# Designing a minibinder against an archaeal NusA-like factor

The surface to be covered combines an exposed strand near the target's N terminus, the face of the following helix, and a patch near the C terminus. It offers backbone hydrogen bonds, hydrophobic side chains and scattered charges. The target is the NusA-like transcription termination signal-binding factor of a Candidatus Woesearchaeota archaeon, possibly just one domain of it.

Target sequence: MTKILYDVETIKFSTFFESFTKAKVKDCFKEDSLIVFVVDQGMLAKAIGKQGINIKNISEKLKKRIKVMEFNPDITKFVKKSLYPVKNVDVEFKDSIVYIHCPDTKTKGLVYGRDRERLKSLKSLVKRYFKIEDIIVD

Starting binder, 75 residues: MPPELHIVVRGDKVKASVEINGIEHIVYMSKKDTDVLRYLIKKFEIVPVDVDGKEAVYTKEDPKYVEEVLKFIQQ

The predicted pose of the binder on its target:
Amino acid sequence: MTKILYDVETIKFSTFFESFTKAKVKDCFKEDSLIVFVVDQGMLAKAIGKQGINIKNISEKLKKRIKVMEFNPDITKFVKKSLYPVKNVDVEFKDSIVYIHCPDTKTKGLVYGRDRERLKSLKSLVKRYFKIEDIIVD
Amino acid sequence: MPPELHIVVRGDKVKASVEINGIEHIVYMSKKDTDVLRYLIKKFEIVPVDVDGKEAVYTKEDPKYVEEVLKFIQQ
């Protein structure tokens, strides 16, 4: 069984974020030098605030760069939105595998990212919330 | 069914966990992490608690449930 371990600091970041923004947080984790907040579906605008004011203020108070993204319980919609600004992909979930259908080689390259780093990050993100075997780009 | 927050206390140490789609999310903390405990307890509607083998289940039906869970944990 897959287990995700948190430290108390990460939970405290979530507490602060919710208190400041009034947006419900589903998850918080560290990625490189960045703190990523995943907010509940429907909470993105509230979390960001008008002209991004909440992002600016929270980043200043935590003294860390932050990223905010929105959770979607529909895995295909979650994956598709996580690929922004890449467009014109079709996402399918079948037999525990996520398929990302790209219209051309340029789009496929954008989804992979340099040294497949974007795809690796996407797999890690999706596996936090969904039980999947793999993500296949074709 | 909303996910359940399972709290296991052994001595001064707390394990809090929730399972989402077969994936277990776990944090280990101290009984003294009151602000973190309160935050986690507030997020969930069903909170099964085991304190040194004494078991209880709390639900949001009682408006005082957060403080009742904290009292049980920190006794």
């Amino acid at each position: 069984m897959t287990k995700i371990l948190y430290d108390v600091e990460t939970i405290k970041f979530s507490t602060f974020f919710e208190s400041f923004t009034k947006a419900k947080v589903k998850d918080c984790f560290k990625e490189d030098s960045l703190i990523v907040f995943v907010v509940d579906q429907g909470m993105l605008a509230k979390a960001i605030g008008k002209q991004g004011i909440n992002i600016k203020n929270i980043s200043e108070k935590l003294k860390k760069r932050i990223k905010v993204m929105e959770f979607n319980p529909d895995i295909t919609k979650f994956v598709k939105k996580s690929l922004y600004p890449v467009k014109n992909v079709d996402v399918e979930f079948k037999d525990s595998i996520v398929y990302i259908h790209c219209p051309d080689t340029k789009t496929k390259g954008l989804v992979y990212g340099r040294d497949r780093e974007r795809l690796k990050s996407l797999k890690s993100l999706v596996k936090r919330y969904f039980k999947i075997e793999d993500i296949i780009v074709d | 069914m909303p996910p359940e927050l399972h709290i296991v206390v052994r001595g001064d140490k707390v394990k809090a966990s929730v399972e989402i789609n077969g994936i277990e999310h776990i944090v280990y903390m101290s009984k003294k992490d009151t602000d973190v405990l309160r935050y986690l307890i507030k997020k969930f509607e069903i909170v099964p608690v085991d304190v040194d083998g004494k078991e209880a289940v709390y639900t949001k039906e009682d408006p005082k449930y957060v403080e009742e869970v904290l009292k049980f944990i920190q006794q």

The binder's third strand pairs with target residues T2 to Y6, while its first helix lies against target I11 to E18. Nothing here is measured: all structures and binding effects are model predictions. Each design is built on and compared with the baseline, the best design so far.

## E to T at position 24, L to F at position 40

Threonine replaces binder E24, whose backbone pairs with target T2 and I4, and phenylalanine replaces L40, which rests against target I11.

Predicted binding is much weaker. T24 preserves the pairing, but F40 meets target Y6 instead of I11, and binder N21 loses its hydrogen bond to target Y129. The ring may shift the fit unfavorably, despite new contacts elsewhere.

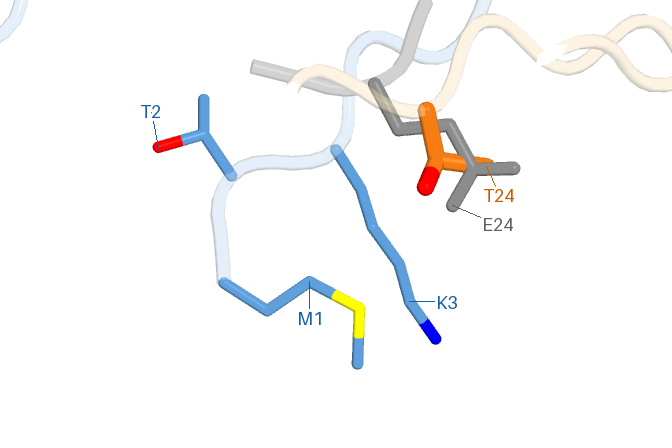
E to T at position 24 near target M1, T2 and K3, with the old side chain gray, the new one orange and target residues blue. Dashes in these pictures mark polar contacts in a single prediction; only those that persist from model to model count as bonds in the text.

## G to W at position 22, Y to L at position 39

Binder G22, grazing target M1 and T2, becomes tryptophan. Y39, which covers target I11, S14, T15 and E18 and hydrogen-bonds to E18, becomes leucine.

The result is much weaker predicted binding, with no reliable placement of the binder. Leucine lacks tyrosine's reach and hydroxyl, and tryptophan may strain the loop.

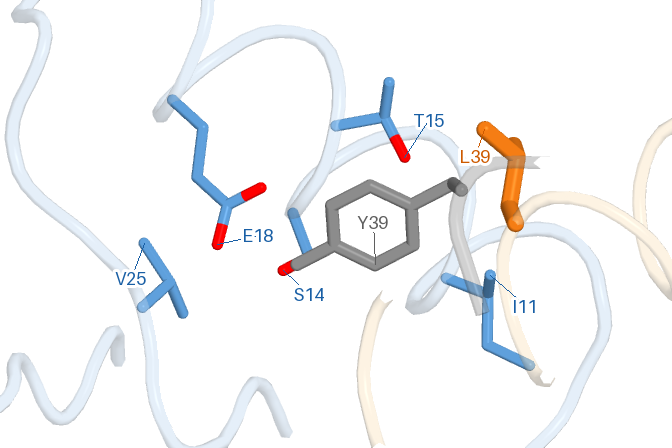
Y to L at position 39, with target I11, S14, T15, E18 and V25.

## D to N at position 33, P to R at position 48

Asparagine replaces binder D33, which brushes target V8, and arginine replaces P48, which has no lasting target contact.

Predicted binding is stronger, and this becomes the baseline. N33 lightly touches target V8 and K12, while R48 makes no regular contact. Binder V27 now reaches target I11, and Y28 reaches target L5. The helix and strand may seat better, though neither substitution can be credited alone.

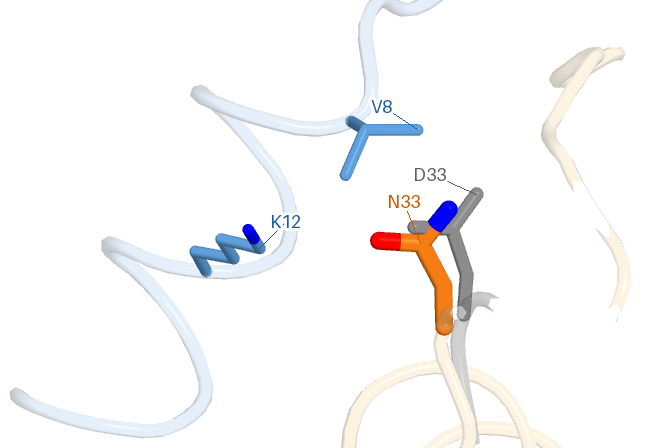
D to N at position 33, beside target V8 and K12.

## I to Q at position 23, V to L at position 36

Binder I23, nestled against target T2, I4 and R128, becomes glutamine. V36, against target I11 and K12, becomes leucine.

This pair makes predicted binding much weaker. Q23 retains only I4 and adds a hydrogen bond to the target K127 backbone. L36 trades K12 for V8, and binder L40 loses target I11. One polar bond probably cannot repay the disturbed packing.

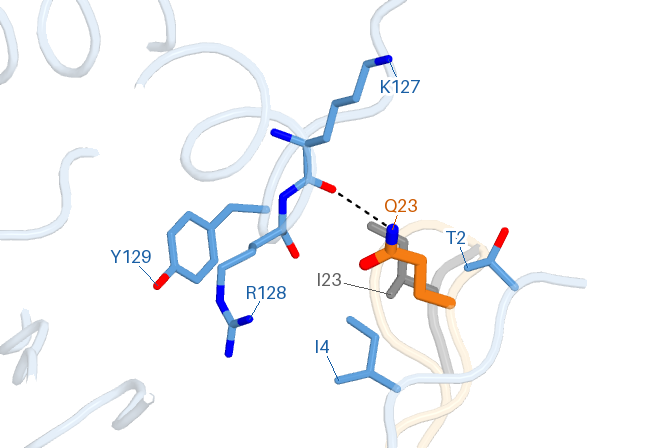
I to Q at position 23, among target T2, I4, K127, R128 and Y129.

## H to R at position 25, T to S at position 59

Arginine replaces binder H25, which lies against target Y6 and hydrogen-bonds to it. Serine replaces T59, which has no regular target partner.

With stronger predicted binding, both substitutions carry forward. R25 keeps the Y6 contacts and adds a salt bridge to target D27 and a hydrogen bond to the target R128 backbone. These plausibly outweigh the nearby positive charge of R128. S59 makes no regular contact, but its contribution is not isolated.

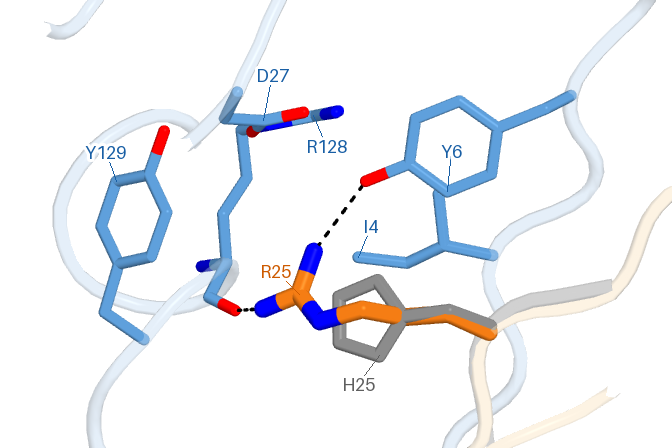
H to R at position 25, with target I4, Y6, D27, R128 and Y129.

## E to Q at position 24, V to R at position 27

Binder E24, paired with the target strand and touching its K3, becomes glutamine. V27, against target Y6 and I11, becomes arginine.

Predicted binding is far weaker, and the complex has no dependable arrangement. A long, charged side chain probably fits poorly in valine's hydrophobic site. Removing the acid beside K3 may also matter.

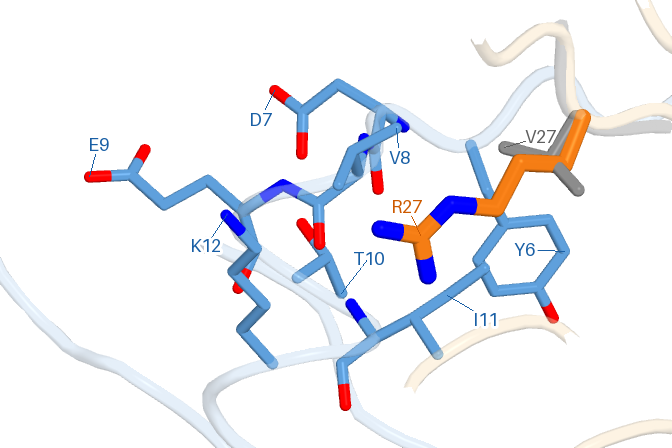
V to R at position 27, laid onto the earlier design's pose near target Y6, V8, I11 and K12.

## N to M at position 21, R to I at position 25

Methionine replaces binder N21, which hydrogen-bonds to the target Y129 backbone. Isoleucine replaces R25, the partner of target Y6, D27 and R128.

Much weaker predicted binding follows. M21 only skims target Y129 and K131, I25 keeps just the packing against Y6, and binder I23 loses Y129. Neither new side chain can hydrogen-bond as its predecessor does, which likely loosens this end of the interface.

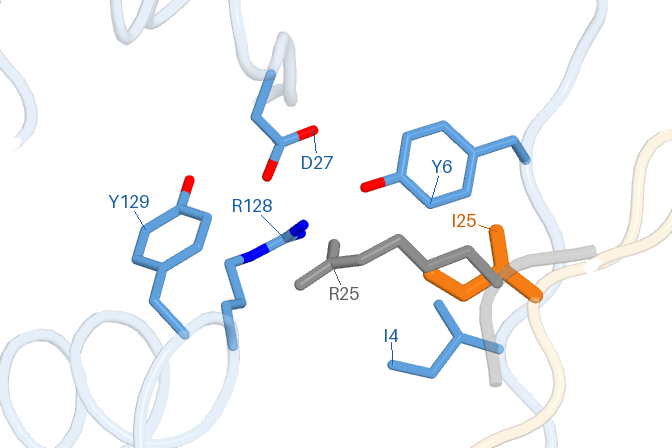
R to I at position 25, with target I4, Y6, D27, R128 and Y129.

## Y to I at position 39, K to F at position 43

Binder Y39, spread across the target helix, becomes isoleucine. K43, which forms a salt bridge with target E18 and hydrogen-bonds to the target V25 backbone, becomes phenylalanine.

Predicted binding is much weaker, with no credible docking. Both polar partners of E18 are gone, probably leaving that acid facing hydrophobic groups.

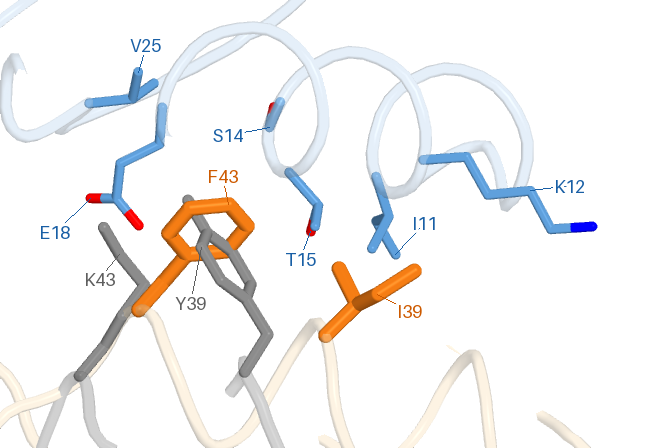
Y to I at position 39 and K to F at position 43, with target I11, S14, T15, E18 and V25.

## E to Y at position 24, R to E at position 25

Tyrosine replaces binder E24, beside target K3. Glutamate replaces R25, which reaches target Y6, D27 and R128.

Here predicted binding is far weaker, and the binder's position is uncertain. E25 could repel D27 and cannot donate arginine's hydrogen bonds. The effect of Y24 cannot be separated out.

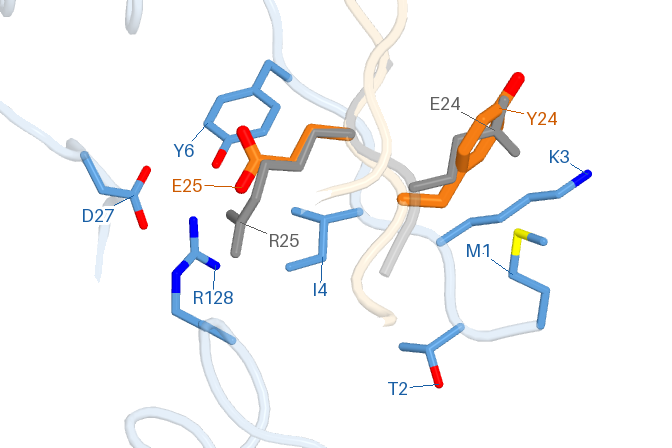
E to Y at position 24 and R to E at position 25, laid onto the earlier design's pose near target K3, Y6, D27 and R128.

## M to D at position 1, V to T at position 69

Binder M1 becomes aspartate, and V69, in the second helix, becomes threonine. Neither original residue consistently touches the target.

Predicted binding comes out stronger, giving a new baseline. Neither new residue engages the target, so the contacts do not explain the gain. In this baseline's model, binder R25 also touches target I4, and its bridge to target D27 is absent.

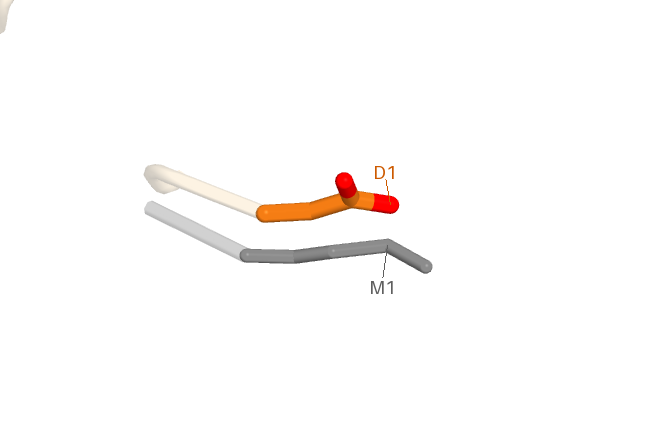
M to D at position 1, with no target residue close enough to be drawn.

## R to L at position 25, K to E at position 43

Leucine replaces binder R25, which touches target I4 and hydrogen-bonds to Y6 and the R128 backbone. Glutamate replaces K43, the partner of target E18 and V25.

The design has much weaker predicted binding. L25 packs against I4 and Y6 without either hydrogen bond. E43 finds a salt bridge with target K24 but sits near the like-charged E18. Repulsion and lost bonds probably outweigh that bridge.

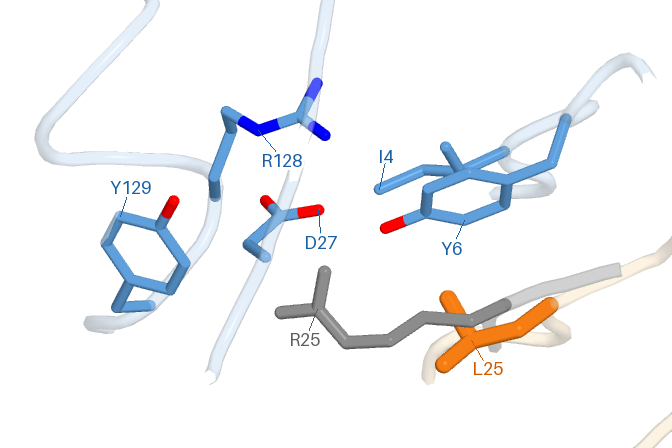
R to L at position 25, with target I4, Y6, D27, R128 and Y129.

## G to T at position 22, I to N at position 23

Binder G22, in slight contact with target M1, T2 and K131, becomes threonine. I23, against target T2, I4 and Y129, becomes asparagine.

Predicted binding is weaker. T22 adds backbone pairing with T2 and leans on K131. N23 keeps I4 and hydrogen-bonds to the target K127 backbone, but gives up T2 and Y129. As with glutamine, an amide seems a poor exchange for isoleucine's packing.

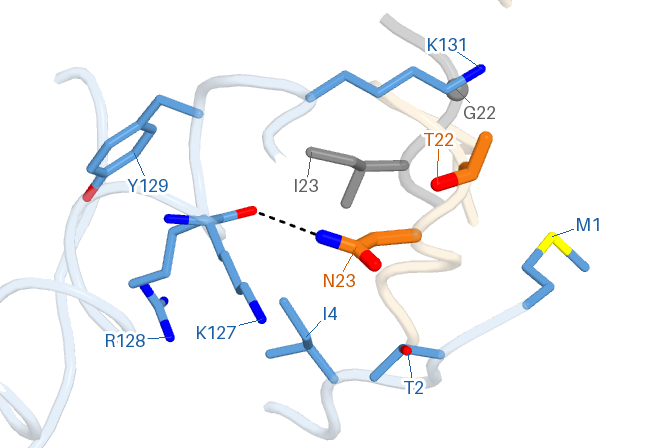
G to T at position 22 and I to N at position 23, near target T2, I4, K127, Y129 and K131.

## I to T at position 23, I to E at position 26

Threonine replaces binder I23, which spans target T2, I4 and Y129. Glutamate replaces I26, which pairs with the target I4 and Y6 backbones and rests against L5.

These substitutions leave predicted binding much weaker. The smaller T23 misses Y129. E26 keeps the same contacts, but a charge beside hydrophobic L5 is probably costly.

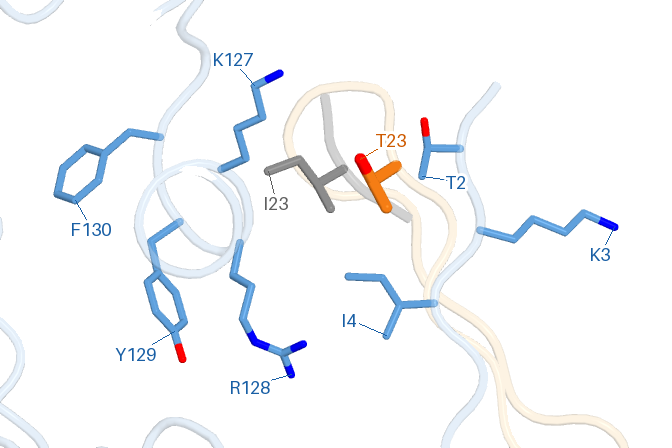
I to T at position 23, with target T2, I4, R128, Y129 and F130.

## Y to N at position 39, K to M at position 43

Binder Y39 and K43, both bonded to target E18, become asparagine and methionine, respectively.

Predicted binding is far weaker, and no trustworthy complex emerges. Asparagine is probably too short to stand in for tyrosine, and methionine resembles lysine in shape but lacks its charge.

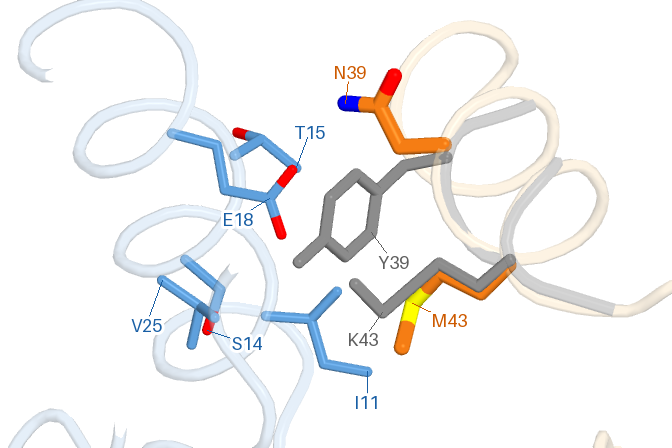
Y to N at position 39 and K to M at position 43, laid onto the earlier design's pose near target I11, T15, E18 and V25.

## R to Q at position 25, I to L at position 26

Glutamine replaces binder R25, which contacts target I4, Y6 and R128. Leucine replaces I26, paired with the target strand beside L5.

The model gives much weaker binding and cannot place the binder with confidence. Glutamine can hydrogen-bond but is shorter than arginine and uncharged, while leucine favors strands less than isoleucine does. Either difference could matter.

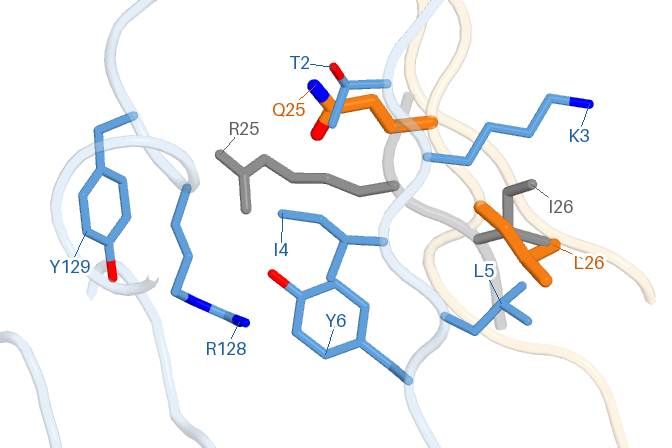
R to Q at position 25 and I to L at position 26, laid onto the earlier design's pose near target I4, L5, Y6 and R128.

## V to Y at position 27, Y to N at position 39

Binder V27, against target Y6, V8 and I11, becomes tyrosine. Y39, stretching from target I11 to E18, becomes asparagine.

Predicted binding proves much weaker. Y27 loses V8, N39 touches and hydrogen-bonds to target T15 alone, and binder L40 loses I11. The added ring may crowd the strand's site, while the missing ring leaves the target helix less covered.

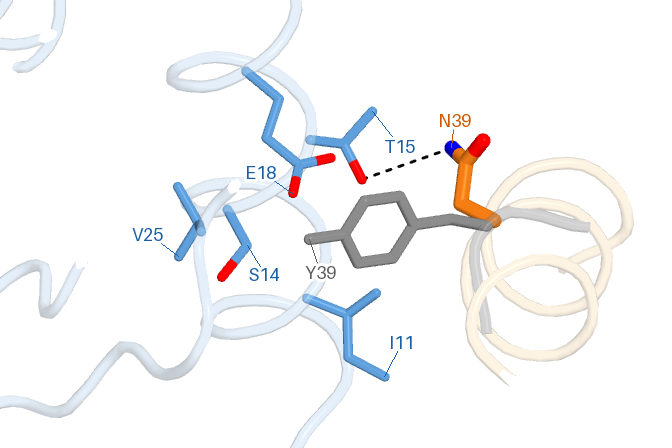
Y to N at position 39, with target I11, S14, T15, E18 and V25.

## I to M at position 23, Y to K at position 39

Methionine replaces binder I23, against target T2, I4 and Y129. Lysine replaces Y39, which covers the target helix and bonds to E18.

The outcome is far weaker predicted binding. M23 trades I4 for target R128. K39 touches only target T15, and binder K43 loses its bonds to target E18 and V25. A flexible positive side chain appears unable to replace the ring, even near an acid.

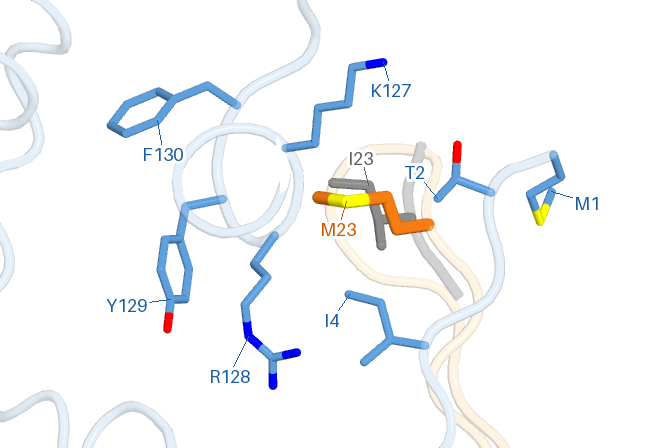
I to M at position 23, with target T2, I4, R128, Y129 and F130.

## The overall best design

The best design carries D1, R25, N33, R48, S59 and T69. Its predicted binding is much stronger than the starting binder's, and its interface is modelled with confidence.

Final sequence: DPPELHIVVRGDKVKASVEINGIERIVYMSKKNTDVLRYLIKKFEIVRVDVDGKEAVYSKEDPKYVEETLKFIQQ

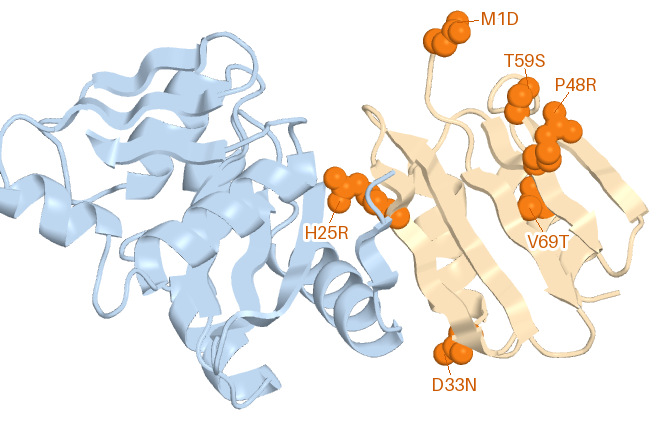
The final complex, with the target pale blue, the binder pale orange and side chains that differ from the start as orange spheres.

## What this target wants from a binder

The predictions favor a strand paired with target T2, I4 and Y6 through the backbones of binder positions 24 and 26. Along it, they favor branched hydrophobic side chains: I23 against target I4 and Y129, I26 against L5, and V27 against Y6, V8 and I11. Position 25 does best with arginine, which both packs against target Y6 and hydrogen-bonds to it and the R128 backbone.

On the binder helix, they favor modest hydrophobic residues at 36 and 40 over target I11. Position 39 wants tyrosine's broad ring and hydroxyl, and position 43 a positive lysine, both directed at target E18.

Because substitutions come in pairs, individual preferences remain inferences. The predictions argue against polar residues at 23 and 26, extra bulk at 27, 36 and 40, acids at 25 and 43, and removing the ring at 39.